Mutating a minibinder against a MarR family protein

The starting design was a helical minibinder of 80 residues, set against a MarR family protein from Chitinibacteraceae. All structures and changes in binding described here were predictions, not measurements.

Target sequence: MNPKHLNEAQELLFYAYRAFTAAPDALLDERGWNRVHHRLLHFINRDPGISVNGLLEKLGVSKQAVHGPLKALVDAGLVQSMADEEDRRVKCLTLTPAGEQLEAALSGPQYALLNEVFDTAGAQAVAGWQTVMRALAASALADVA

Starting design: MSKERIRELKKELRRLYNNFIANNMKLSEEDKEKLLKIIDELSEITGYPFENLRRMVLEGIEFDFVFIMLSIVIRQLLKQ

Predicted starting complex, target first:
Amino acid sequence: MNPKHLNEAQELLFYAYRAFTAAPDALLDERGWNRVHHRLLHFINRDPGISVNGLLEKLGVSKQAVHGPLKALVDAGLVQSMADEEDRRVKCLTLTPAGEQLEAALSGPQYALLNEVFDTAGAQAVAGWQTVMRALAASALADVA
Amino acid sequence: MSKERIRELKKELRRLYNNFIANNMKLSEEDKEKLLKIIDELSEITGYPFENLRRMVLEGIEFDFVFIMLSIVIRQLLKQ
Repeated sequence: MNPKHLNEAQELLFYAYRAFTAAPDALLDERGWNRVHHRLLHFINRDPGISVNGLLEKLGVSKQAVHGPLKALVDAGLVQSMADEEDRRVKCLTLTPAGEQLEAALSGPQYALLNEVFDTAGAQAVAGWQTVMRALAASALADVA
Repeated sequence: MSKERIRELKKELRRLYNNFIANNMKLSEEDKEKLLKIIDELSEITGYPFENLRRMVLEGIEFDFVFIMLSIVIRQLLKQ
């Protein structure tokens, strides 16, 4: 147990998170949007046809909290909402081609940053990082519901 | 340390997070004070000072990251 290493690890996560979100934040800000809009695009892209309730579970938020951002994406023609065949009151979400383009533009700088950092760090360091990140993500994702 | 109190902190943190998301990822001064109080109480329970998280809240930056980290801490306390 080394408190100095834990403090440093926390600071590194903060600075890495800030660096990782800087470019997409700038693009979102131009539209008057924020990270919630990117998260909506991301999860819908990863799970086309996800229900609104399924999306809320992944985000760990109330329906009221995301109503505005989701409506903005639908109104902008980036997300398509369709009634579920089994329960027409359930809405299922997909990205439009324009939505896919924006999601790619938001994620592209993040992928470029990761590629450069991974190339510099080397395969063994990346494997170690993935082990740690999977463990942290499993802790965080259990609280999303 | 009481698991009932930790569950109350979890509920309070979730309320603050929903407010944060609903308010364009901003916190009111009242909600910032509540978030600082949660950090301080978790610090007392765990013995870990959370200095970086406190600094972020005081500076008004990266609240999103603070919520994620505190959620992880609370989950680990409830698993004990």

The binder's first helix and the following loop lay against target V36, V61 and A65. Binder M56, E62 and F65 gathered around target F14, while binder D64 formed salt bridges with target R35 and R39 and a hydrogen bond with target Y17. Each trial mutated the baseline, meaning the best binder so far.

Trial 1 combined N18I, M25E, R55L and M69Y, and the variant was predicted to bind less tightly than the baseline. It could not be placed reliably on the target. Isoleucine cannot keep the hydrogen bond from binder N18 to the backbone of target S62, and glutamate may have replaced methionine poorly against target N34, R35 and V36.

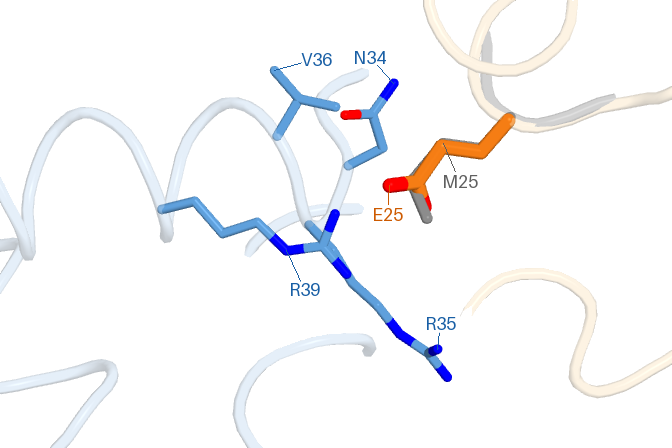
M25E overlaid on the earlier pose near target N34, R35 and V36, with the old side chain gray, the new one orange and target residues blue. Throughout, dashed lines are the polar contacts of just the one model drawn; the text goes by what most predictions agree on, which may be fewer bonds.

In the presence of R14K and E62D, in trial 2, modelled binding appeared unaffected. The pose was uncertain, but both mutations preserved charge, so aspartate might still have paired with target R35.

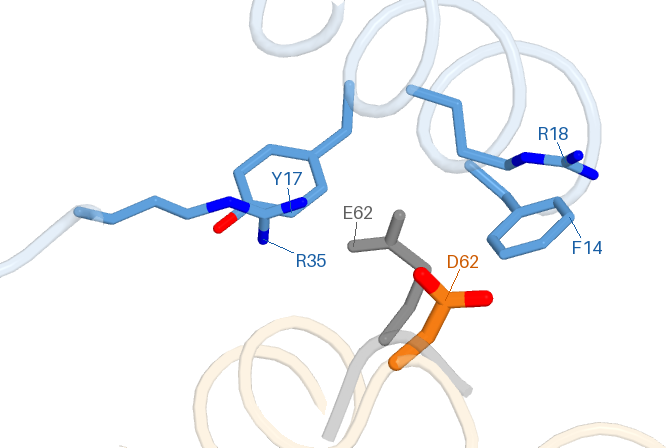
E62D beside target F14 and R35.

With R14I and R55L, in trial 3, predicted affinity stayed where it was. Isoleucine packed against target V144, which arginine had only grazed, and binder I68 and M69 gained contacts, yet the extra packing brought no evident benefit. Binder position 55 stayed off the interface.

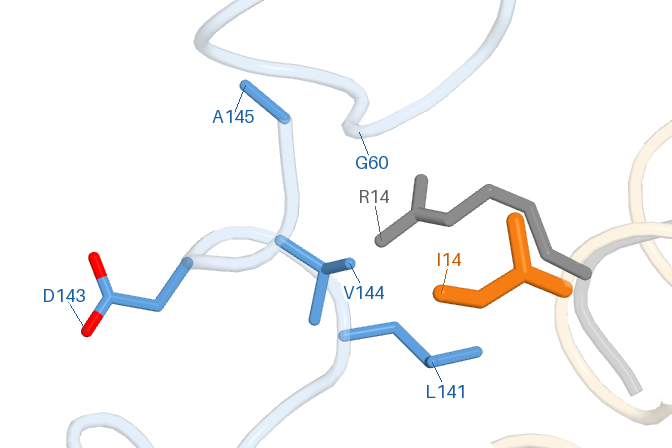
R14I near target D143, V144 and A145.

The Y48F, I61R, E62R and F65M variant of trial 4 was expected to bind less tightly. No dependable pose emerged. Reversing the charge at binder position 62 probably turned attraction to target R35 into repulsion, though losing the aromatic ring against target L13 and F14 could also have mattered.

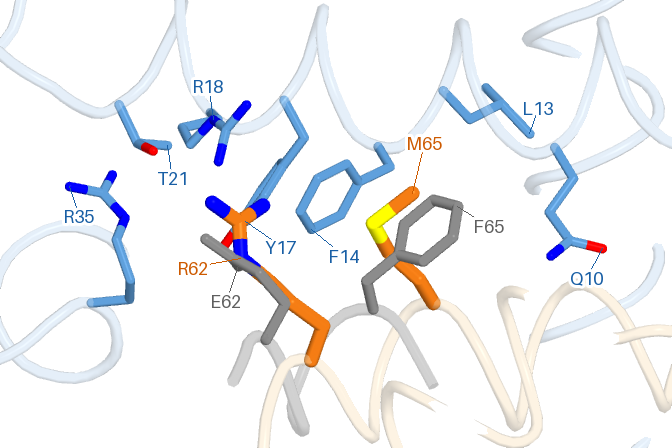
F65M and E62R with target L13, F14 and R35.

Trial 5 introduced Y48T, M56Y, E62Q and D64W, and computed binding appeared diminished. The placement was unresolved, but both acids that had paired with target R35 were gone, a plausible cost on this positively charged patch.

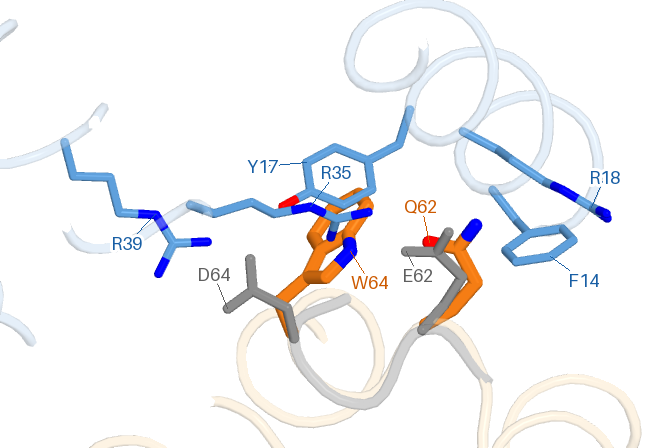
D64W and E62Q overlaid on the earlier pose near target Y17, R35 and R39.

With N18I and Q76K, in trial 6, predicted affinity fell and the pose was doubtful. Binder Q76 had scarcely reached target S139, whereas N18 had bonded to the backbone of target S62. This second setback involving N18I suggested that the polar amide was useful, although N18I was never tested alone.

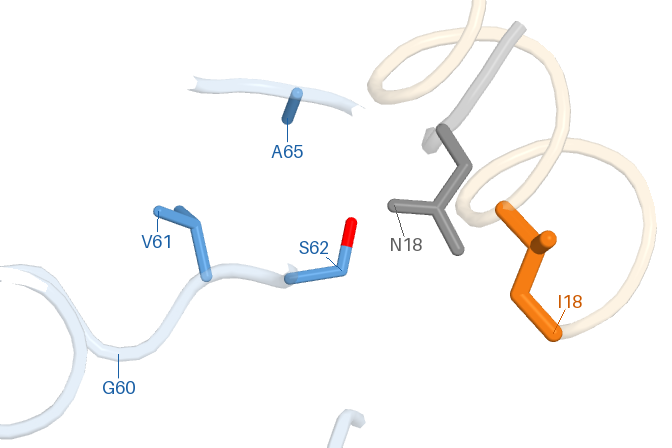
N18I beside target S62 and A65.

Trial 7 paired N52F with R75N, and the variant was predicted to bind more tightly. Binder position 52 traded a hydrogen bond to target Q10 for packing against target F14, plausibly burying more of that hydrophobic ring. Binder N75 lost arginine's contact with target D143 but bonded to the backbone of target A140 as well as S139. Both mutations entered the baseline.

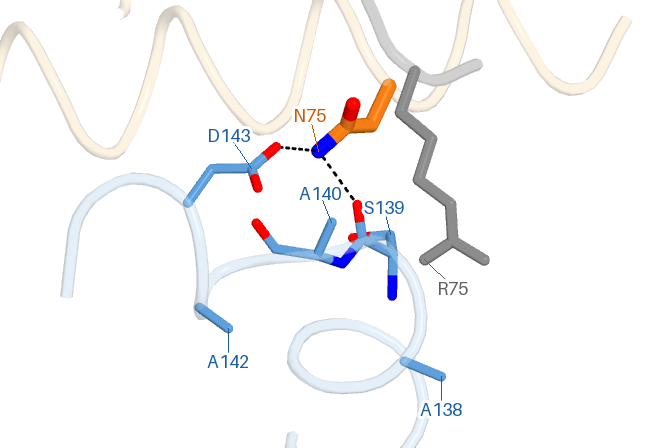
R75N with target S139, A140 and D143.

In the presence of A22G and Y48Q, in trial 8, modelled binding appeared unchanged. Glycine gave up most of alanine's contact with target A65, perhaps offset by binder I21 reaching target V61. Neither side chain at binder position 48 engaged the target consistently.

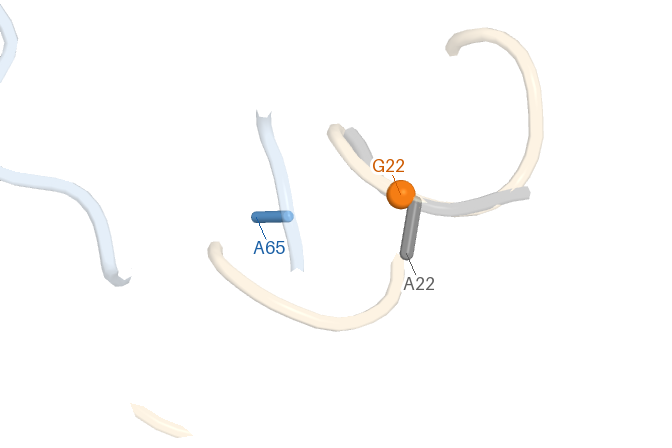
A22G opposite target A65.

With R14K, Y48E and M56Y, in trial 9, computed affinity dropped. The lysine reached target A145 and the glutamate made no lasting contact. The new tyrosine still lay against target F14, but binder F52 no longer did, suggesting that a bulky ring at position 56 crowded its neighbour away.

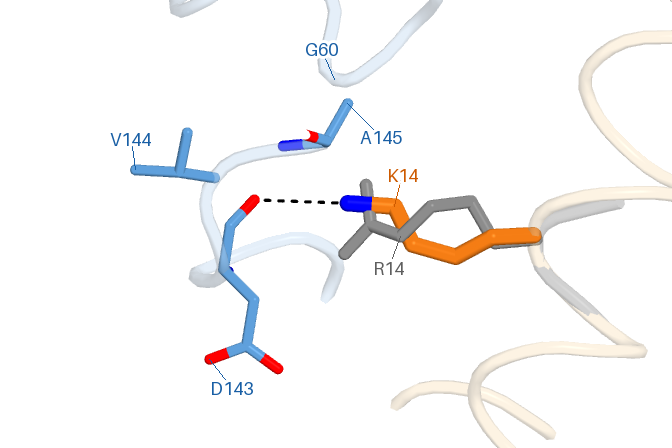
R14K near target G60, D143 and A145.

The M56F and F65S variant of trial 10 was expected to bind less tightly. Its pose was unreliable, but a small polar serine could hardly have covered target L13, F14 and Y17 as binder F65 had. Another ring at binder position 56 may have added to the cost.

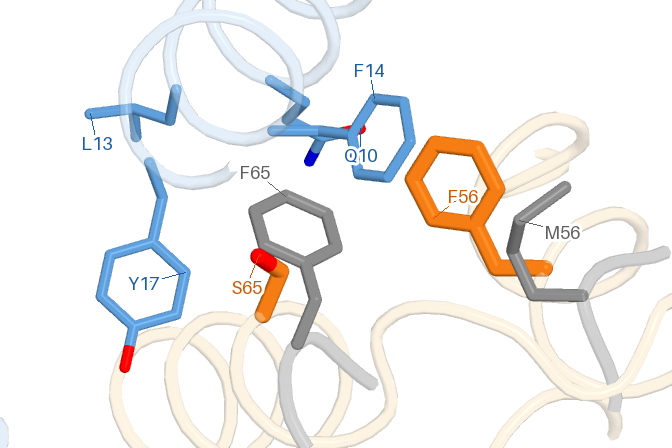
F65S and M56F with target L13, F14 and Y17.

Trial 11 brought N24Y, Y48T and N75S, and predicted binding appeared unaffected. Binder Y24 bonded to target N34 through the backbone and added packing against target H37 and P69, while binder S75 kept only the hydrogen bond to target S139. Gains and losses may have cancelled.

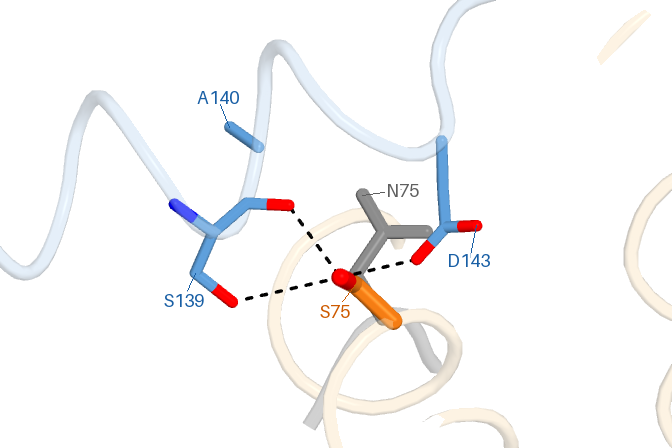
N75S beside target S139 and A140.

With L13R and M56L, in trial 12, predicted affinity rose, and both were carried forward. Binder position 13 stayed clear of the target, and leucine met target F14 as methionine had. A compact, less flexible side chain may have fitted better there, but the contacts did not explain the gain.

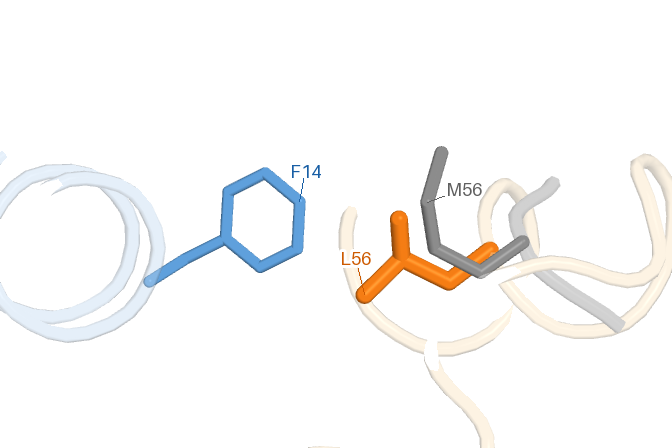
M56L against target F14.

The R14K, F50A, E62D and S71M variant of trial 13 was predicted to bind more tightly and became the baseline. Binder M71 packed against target A140 and D143, where serine had hardly reached. Binder D62 kept the salt bridge to target R35, and binder I61 joined the cluster around target F14. Since R14K and E62D had been neutral together earlier, the gain may have come from S71M or, indirectly, from F50A away from the interface.

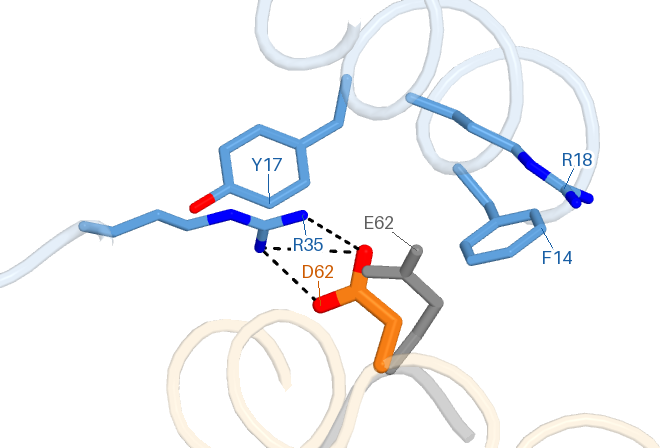
E62D with target F14, Y17 and R35.

In the presence of N24Y, Y48D and D64L, in trial 14, modelled binding appeared greatly diminished, and no trustworthy pose was found. Leucine could not reproduce the bonds from binder D64 to target Y17, R35 and R39, a likely cause. Binder Y48 by now rested on target L6, so a charge there may also have hurt.

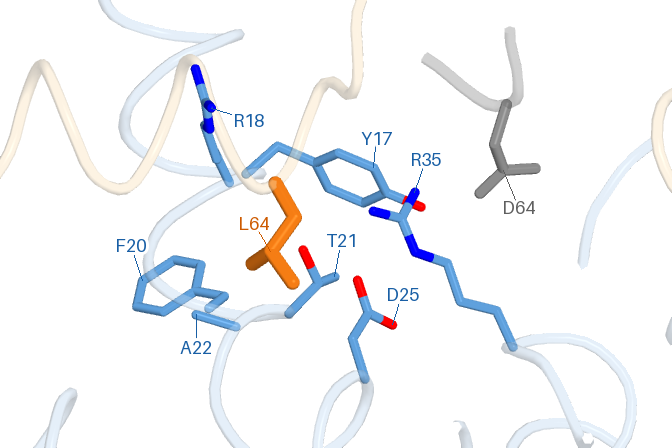
D64L overlaid on the earlier pose near target Y17 and R35.

With Y48W, L53K and D62E, in trial 15, predicted affinity fell sharply. The binder's placement was unclear. D62E merely restored an acid tolerated earlier, so suspicion fell on the larger ring near target L6 and on the lysine replacing binder L53, which had packed against target Q10.

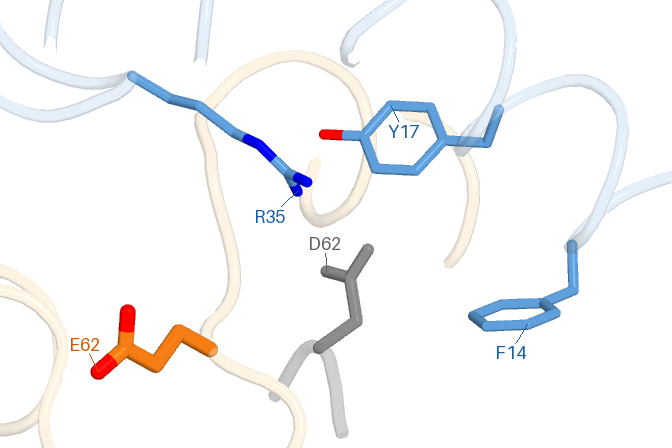
D62E overlaid on the earlier pose near target F14 and R35.

The F65L and Q76L variant of trial 16 was expected to bind less tightly. Binder L65 still touched target L13 and F14 but fell short of target Y17, and binder L76 replaced a hydrogen bond to target S139 with simple packing. Either loss could have outweighed the contacts gained elsewhere.

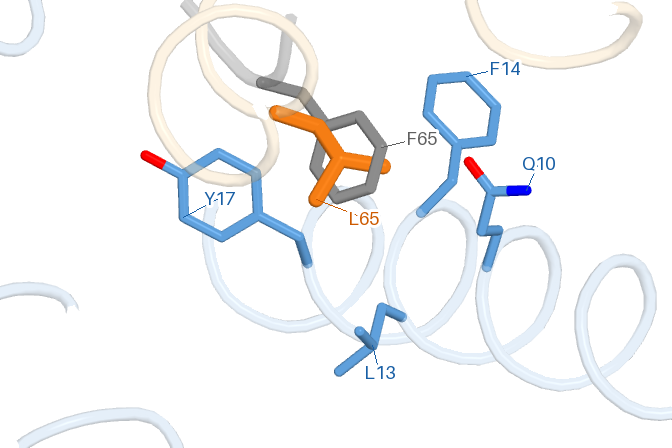
F65L with target L13, F14 and Y17.

Trial 17 combined Y48K and L53K, and computed binding appeared much weaker, with no settled pose. Both mutations put charge where uncharged side chains had met target L6 and Q10. A second large loss involving L53K hinted that the leucine supported the interface or the binder's own fold, although position 48 changed both times.

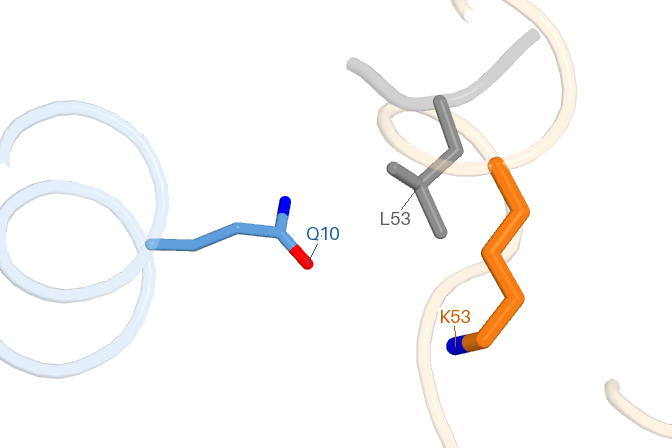
L53K overlaid on the earlier pose beside target Q10.

With K14S, I21F, F52D and F65W, in trial 18, predicted affinity fell steeply. The geometry was too uncertain to interpret closely. Aspartate removed a hydrophobic partner of target F14, and the larger side chains at binder positions 21 and 65 may have overfilled their sites near target V36 and L13.

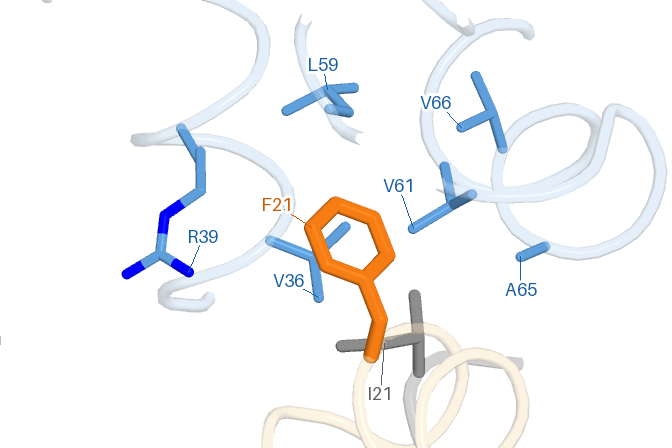
I21F among target V36, V61 and A65.

The E33Q, Y48M and V73T variant of trial 19 was predicted to bind more tightly and was kept. Binder positions 33 and 73 made no stable target contact, and M48 only brushed target Q10. Binder P49, however, took over the packing against target L6 and gained a backbone hydrogen bond with target Q10, which binder F52 no longer touched. The benefit may have come from this loop resettling.

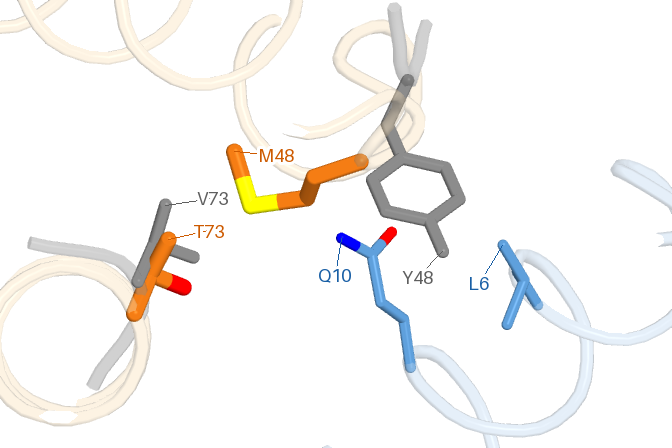
Y48M and V73T with target L6 and Q10.

That variant was the best overall, with far better predicted binding than the start. It carried L13R, R14K, E33Q, Y48M, F50A, N52F, M56L, E62D, S71M, V73T and R75N.

Final design: MSKERIRELKKERKRLYNNFIANNMKLSEEDKQKLLKIIDELSEITGMPAEFLRRLVLEGIDFDFVFIMLMITINQLLKQ

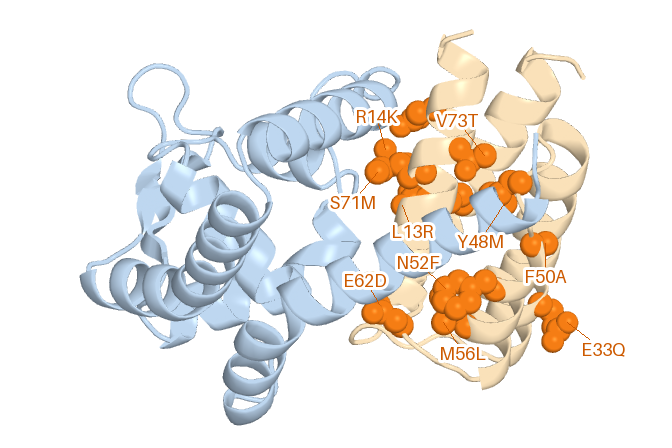
The final complex, with the target pale blue, the binder pale orange and side chains that differ from the start as orange spheres.

Because mutations always came in groups, the lessons for single positions remained inferences. The predictions favored a hydrophobic cluster around target F14, with phenylalanine at binder positions 52 and 65, leucine at 56 and isoleucine at 61, and with L53 alongside against target Q10. They also favored acids at binder positions 62 and 64 for the basic patch of target R35 and R39. On one flank, binder N18 supplied a hydrogen bond to target S62 while binder I21 and M25 covered target V36. On the other, amides at binder positions 75 and 76 suited target S139.

Binder positions 14 and 48 accepted several side chains. The predictions went against variants that removed or reversed the key acids, put charge at position 52 or 53, placed an aromatic ring at 56, made position 18 hydrophobic, or replaced F65 with anything smaller or larger.